# Fitting a Helical Minibinder to an ArpU Family Regulator

The surface covered by this binder combines a ridge of mostly uncharged helical side chains with a border rich in lysine and arginine. It belongs to an ArpU family transcriptional regulator from Listeriaceae, and the sequence used may be just one domain of that protein. The binder has 69 residues and meets the target with two helices joined by a loop.

Target sequence: MNKCKEAERLLFKYNTLLLSLPKRSMPRRTEDNQLKLTKRIAESTMYTEIRQITDAINKLNGDQREVLLAKYVSQKKRTNIEVYMSIGWSESHYYRLKKAALEGFLTAYYAEQTQAKPVMTH

Starting binder: SDSEEEIERLEQSFLAQADQIADEFAAAYASLDAPDEESEEEFEEVEDRFYDRALDLADKFHDDLEAVQ

The predicted pose of the binder on its target:
């Protein structure tokens, strides 16, 4: 599976996990469009999966994060056309940026996976 | 408690089903070329179908959690 398709799989899963949350439990968006997890998410068994994907999204630059949040992290399904029309980007710029965002997301996600279980000292 | 164990089972079942739906989505998406204007309808149909399944799964999970409390 190529990197973009794997990234889309993970982001689809992420949205499915978010759909399972009450509205008040949804991650919050900061002024710079980063995601902050609520306390309710931190208390669920889904926390690790949600956190890992959230952290990877937050490592992207602002335009890349905006594309992924608009397309994949929304309570409403949106087509690609709806997304780039709403942001005000050309089609070619949108698809170029989306590809870079998906690849950057996956790189950040896998980097976390190699460090997901920090060494605990006793 | 019995309620805490049931909630954990429901959460683990939901996670497994969410992962399965995502795998099926990726497989359906992999059979299509990269999105462009000519193929956008095929991608949109796949996205609609799998979004509906994800929504149904989430709704069932909410109902199951409510039944436990």

Target F12, T16, L17, L19 and S20 form the ridge. The binder's first helix runs along one side, near target K5, R9, K13, T45 and M46, while its second helix faces target K71 and the loop from Q75 to T79.

All structures and binding outcomes here are computed predictions, not measurements. Each round mutates the best design so far, called the reference, and compares the variant with it.

## The second helix and the target's basic loop

Round 1 changes L to Y at position 55, in the second helix. Once this mutation is introduced, the design is predicted to bind more tightly. The leucine only grazes target L19, whereas the tyrosine rests against target L19 and K76 and hydrogen bonds to the backbone of K77. Its longer reach and polar tip seem to suit a site where the ridge meets the loop, outweighing losses that include a salt bridge from binder E47 to target K77. Y55 is carried forward.

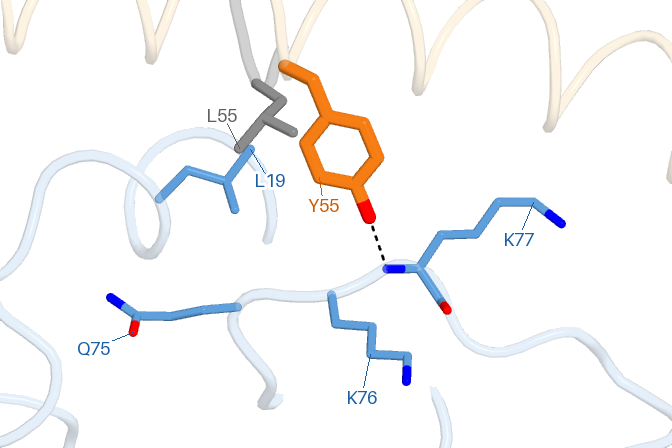
L to Y at position 55, with the old side chain in gray, the new one in orange, and target L19, Q75, K76 and K77 in blue. Only one of the repeated predictions is pictured each time, with dashes for its possible hydrogen bonds; the text follows the consensus of the predictions, so the two can differ.

Round 2 changes D to N at position 48, on the same helix. In this model, the mutation appears to leave the binder worse at binding the target. The aspartate forms a salt bridge with target K77, while the asparagine hardly meets that lysine. Because the two side chains are nearly the same size, the missing charge is the likely cause. D48 stays.

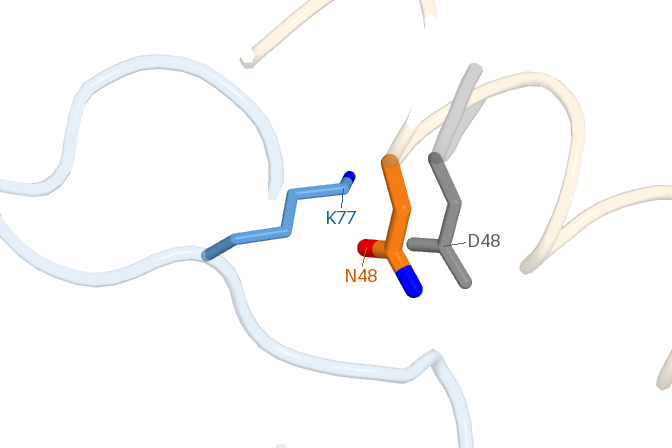
D to N at position 48, beside target K77.

Round 3 combines S to A at position 39, in the binder's loop, with Y to W at position 51, in the second helix. Applied to the reference, the pair is predicted to favor binding. Neither residue at position 39 has a lasting contact with the target. Binder Y51 lies against target F12, N15 and K77 and hydrogen bonds to N15, while W51 lies against target L19, K76 and K77. Binder D36 also gains a salt bridge with target K98. The broad indole plausibly suits the leucine and the hydrocarbon stems of the lysines, although neither mutation is tested alone. Both enter the reference.

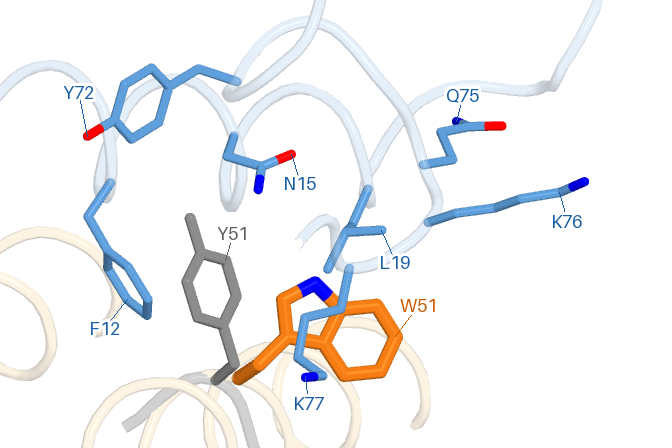
Y to W at position 51, among target F12, N15, L19, K76 and K77.

## The face of the first helix

Round 4 changes E to Y at position 8, early in the first helix. The variant is predicted to be about as good a binder as the reference. Both side chains touch target T45, so the ring appears to add little at this edge of the interface. The binder keeps E8.

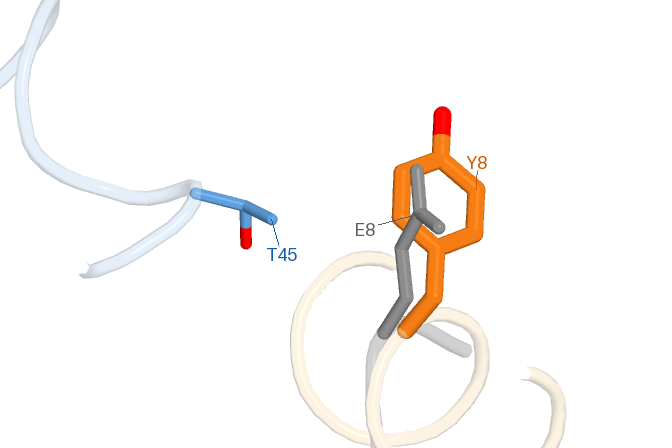
E to Y at position 8, beside target T45.

Round 5 changes A to H at position 18, midway along the helix. The computed effect on binding is strongly unfavorable. The alanine sits against target T16. The histidine reaches target K13, T16 and L17 and makes new hydrogen bonds, but the binder shifts on the target, and binder E11 loses its hydrogen bonds to target T45. The site probably lacks room for a ring, so the local gains come at the expense of the overall fit. A18 stays.

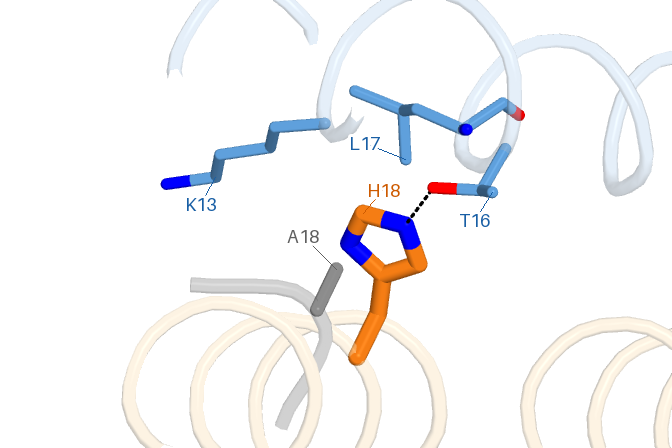
A to H at position 18, with target K13, T16 and L17.

Round 6 changes D to F at position 23. With this mutation in place, predicted binding becomes weaker. The aspartate pairs with target R9 in a salt bridge, whereas the phenylalanine only brushes it. An aromatic ring can stack on arginine, but here it seems to offer no substitute for the opposite charge. D23 is retained.

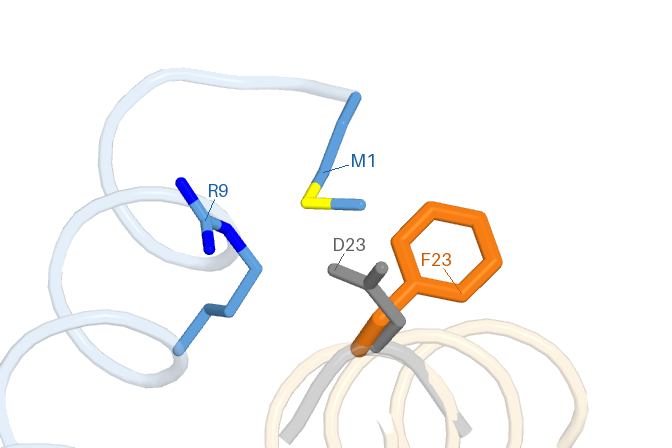
D to F at position 23, with target M1 and R9.

Round 7 changes F to M at position 14, which appears in the model to make the design a poorer binder. The phenylalanine contacts target T16, L17, S20 and M46. Methionine keeps the ridge contacts but loses M46, suggesting that a flexible chain spans this patch less well than a rigid ring. F14 stays.

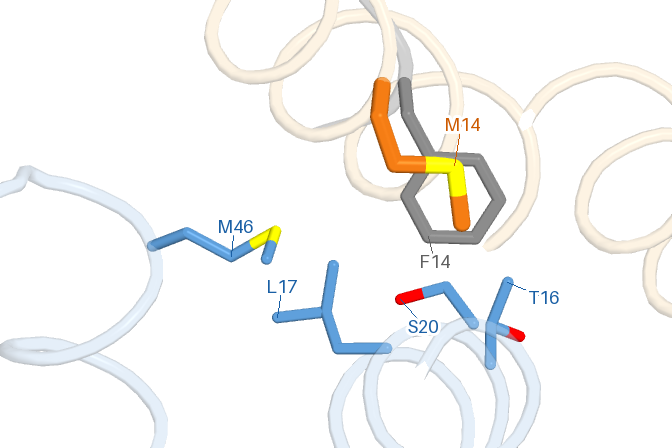
F to M at position 14, with target T16, L17, S20 and M46.

Round 8 changes A to D at position 30, near the end of the first helix. Applied to the reference, it is essentially neutral for predicted binding. The alanine rests against target K5, while the aspartate scarcely reaches it and forms no salt bridge. Opposite charges evidently need suitable geometry as well as proximity. The reference keeps A30.

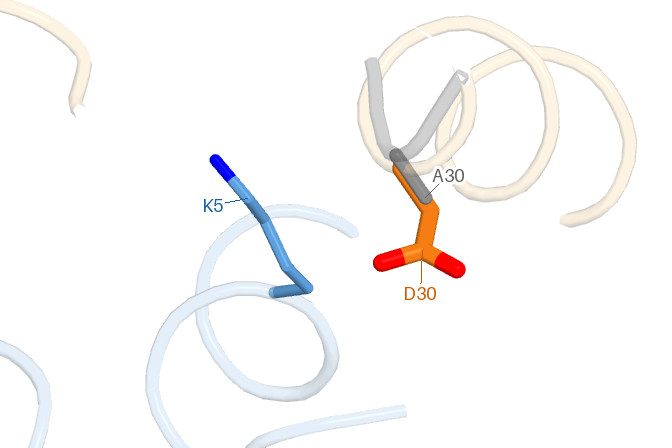
A to D at position 30, beside target K5.

## The ridge and its flanks

Round 9 changes A to M at position 58, in the second helix. The prediction for binding is strongly unfavorable. Both residues contact target L19, but binder H62 moves its hydrogen bond from the backbone of target L19 to that of S20, and distant binder E40 loses contacts with target Y84 and Y95. The longer side chain may disturb how the helix sits. A58 stays.

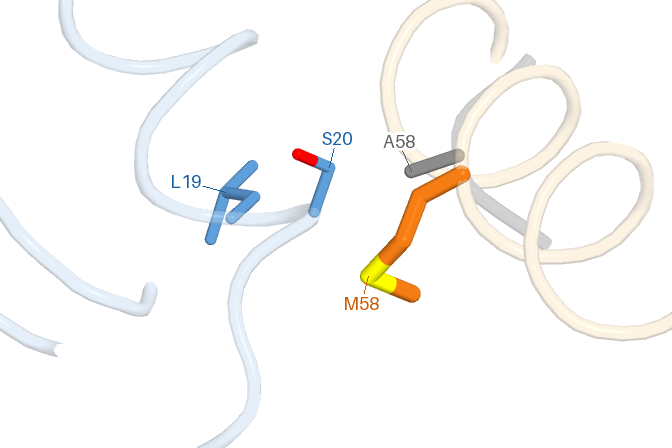
A to M at position 58, with target L19 and S20.

Round 10 pairs F to E at position 14 with E to Q at position 44, one in each helix. Once both are introduced, the design becomes a weaker binder in the prediction. Binder E14 hydrogen bonds to target S20 and still touches M46, but gives up the ring's contacts with T16 and L17. Position 44 touches target T79 either way. Placing a charge on a largely nonpolar patch is the likelier cause, though the two effects cannot be separated. Neither mutation is kept.

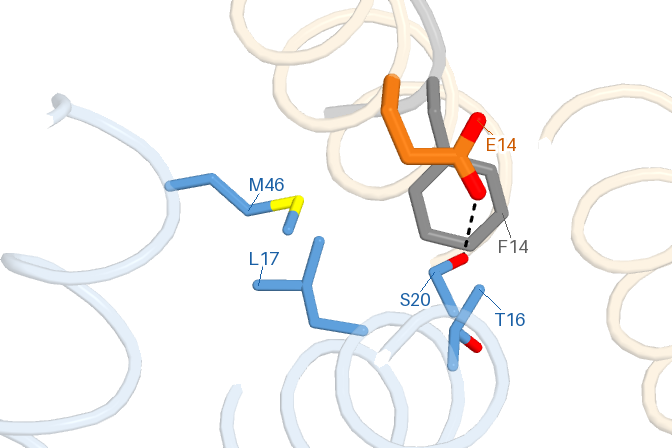
F to E at position 14, with target T16, L17, S20 and M46.

Round 11 pairs E to Y at position 11, in the first helix, with L to F at position 65, late in the second. In this model, they appear to leave the binder far worse at binding. Binder E11 hydrogen bonds to both the side chain and the backbone of target T45, while the tyrosine merely leans on T45 and M46. Position 65 has no consistent target contact before or after. The lost hydrogen bonds may explain the decline, but an indirect effect of F65 remains possible. Both mutations are dropped.

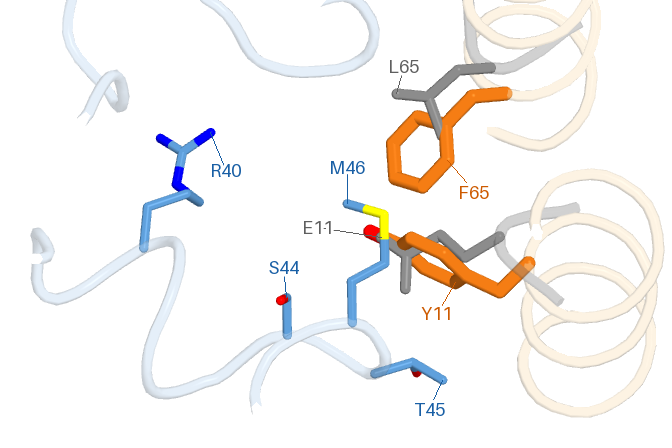
E to Y at position 11 and L to F at position 65, with target R40, S44, T45 and M46.

Round 12 changes F to W at position 14. This variant is predicted to be a much worse binder than the reference. Tryptophan keeps target L17, S20 and M46 and adds a hydrogen bond to S20, but it loses target T16, as does binder A18. The larger ring may hold the helix away from the ridge. Together with the methionine and glutamate variants, this suggests that the site favors the particular shape of phenylalanine, which stays.

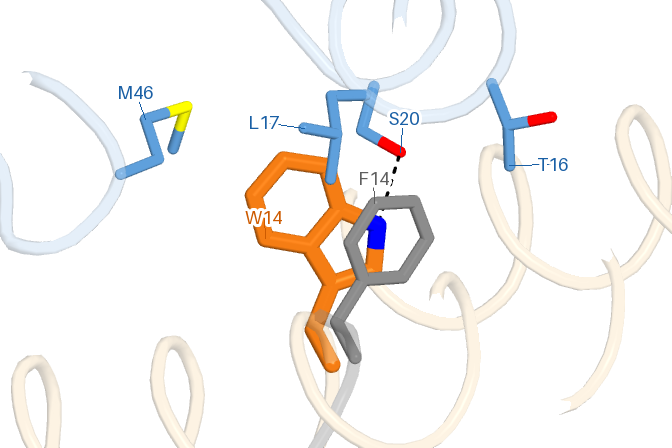
F to W at position 14, with target T16, L17, S20 and M46.

Round 13 combines F to V at position 25, in the first helix, with E to D at position 44. The computed effect on binding is unfavorable. Binder F25 covers target E8 and F12, whereas valine reaches only F12. At position 44, the contact moves from target T79 to N80. Both side chains become shorter, and either loss of reach could be responsible. The reference is unchanged.

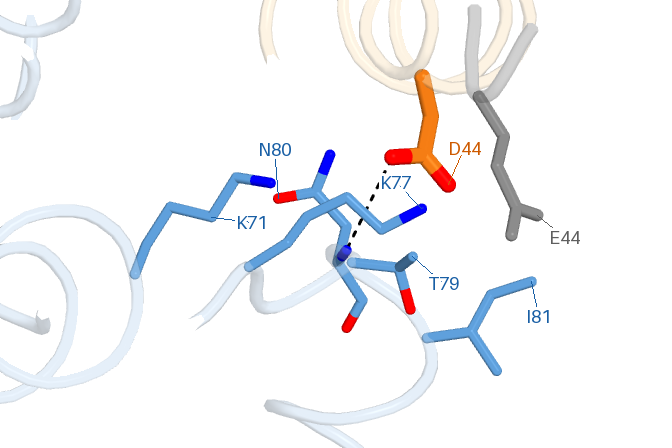
E to D at position 44, with target K71, K77, T79, N80 and I81.

Round 14 changes A to V at position 54, in the second helix. With valine in place, the design is expected to bind far more weakly. Both residues sit against target F12 and T16, so the local contacts do not explain the result. Contacts are lost along the first helix, including that of binder F25 with target E8, which may mean that the branched side chain wedges the surfaces apart. A54 stays.

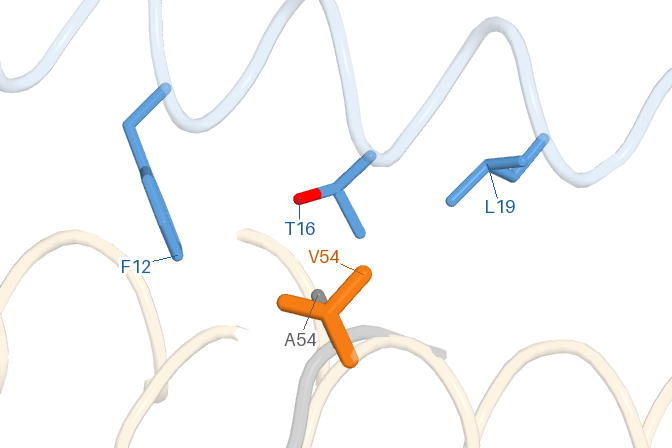
A to V at position 54, with target F12, T16 and L19.

Round 15 combines A to W at position 18 with H to T at position 62, in the second helix. In the model, the pair appears to leave the binder much less able to bind. In the reference, binder A18 touches target T16, and binder H62 touches target S20 and hydrogen bonds to the backbone of L19. The variant cannot be placed reliably on the target, so its contacts are unknown. Crowding at position 18 would agree with round 5, but losing H62 may also matter. Neither mutation is kept.

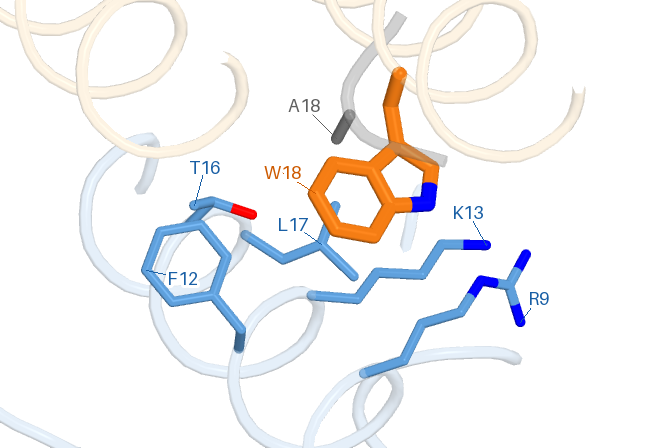
A to W at position 18, with target R9, F12, K13, T16 and L17.

## The charged rim near the binder's loop

Round 16 changes E to R at position 47, in the second helix. Applied to the reference, this mutation is predicted to disfavor binding. The glutamate forms a salt bridge with target K71. Arginine contacts target F12 and K77 and hydrogen bonds to the backbone of R78, but it puts a positive charge beside K71. Exchanging attraction for repulsion probably costs more than the new contacts return. E47 stays.

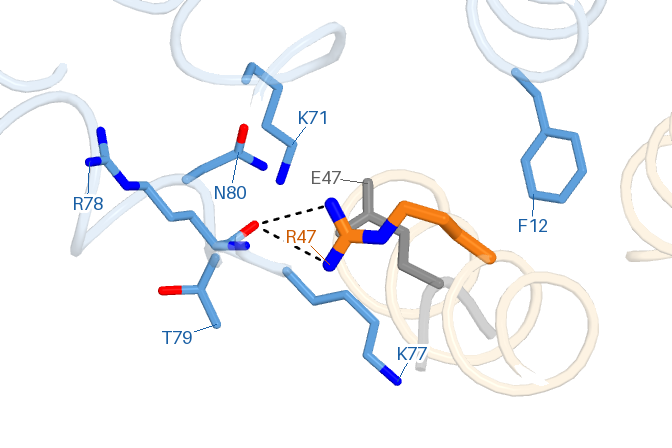
E to R at position 47, with target F12, K71, K77 and R78.

Round 17 changes Y to N at position 29, late in the first helix. The variant is predicted to be a better binder than the reference. The tyrosine simply lies against target E8, while the asparagine hydrogen bonds to both target K5 and E8. Binder F25 also gains contact with target R9, and binder F43 with target E8. An amide can both donate and accept hydrogen bonds, which likely suits this pair of opposite charges. N29 is carried forward.

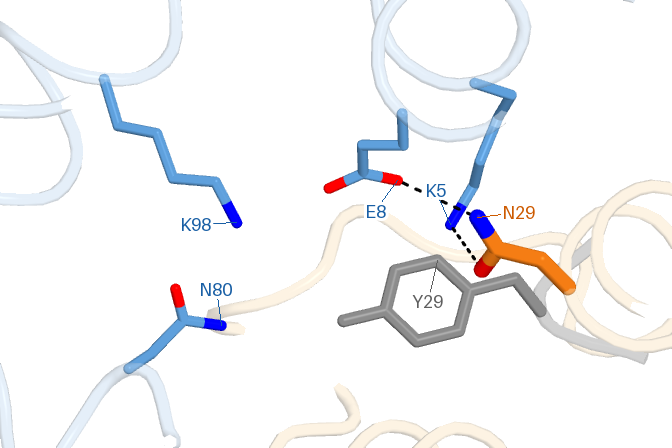
Y to N at position 29, with target K5, E8, N80 and K98.

## The interface as a whole

The best design is the variant from round 17, which carries N29, A39, W51 and Y55. It is predicted to bind far better than the starting design, and its interface is modelled with confidence.

Final binder: SDSEEEIERLEQSFLAQADQIADEFAAANASLDAPDEEAEEEFEEVEDRFWDRAYDLADKFHDDLEAVQ

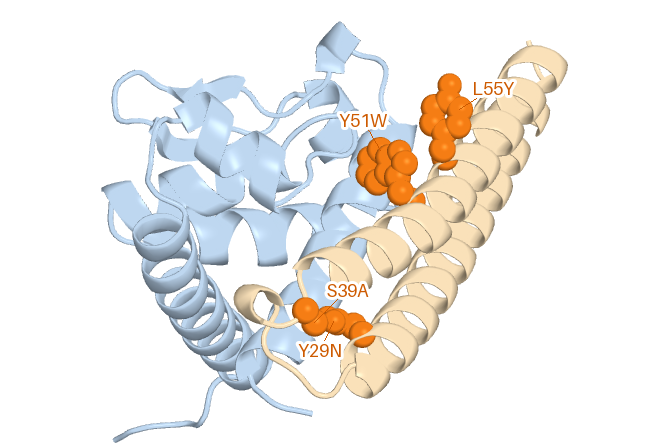
The final complex, with the target in pale blue, the binder in pale orange, and side chains that differ from the start as orange spheres.

Over the target's ridge, the predictions favor a close fit, with phenylalanine at binder position 14 and alanine at 18, 54 and 58. Large aromatics find room where the ridge meets the basic loop, with tyrosine at 55 and, on the evidence of a paired mutation, tryptophan at 51. Binder F25 and H62 also seem worth keeping, though neither is changed alone.

Around the rim, the predictions favor matched polar groups. Binder D23, E47 and D48 pair with target R9, K71 and K77, respectively. A small amide at binder position 29 suits target K5 and E8, and binder E11 probably helps through its hydrogen bonds to target T45. The models argue against enlarging the alanines on the ridge, replacing binder F14, or removing or reversing those paired negative charges, even when the new side chain makes additional contacts.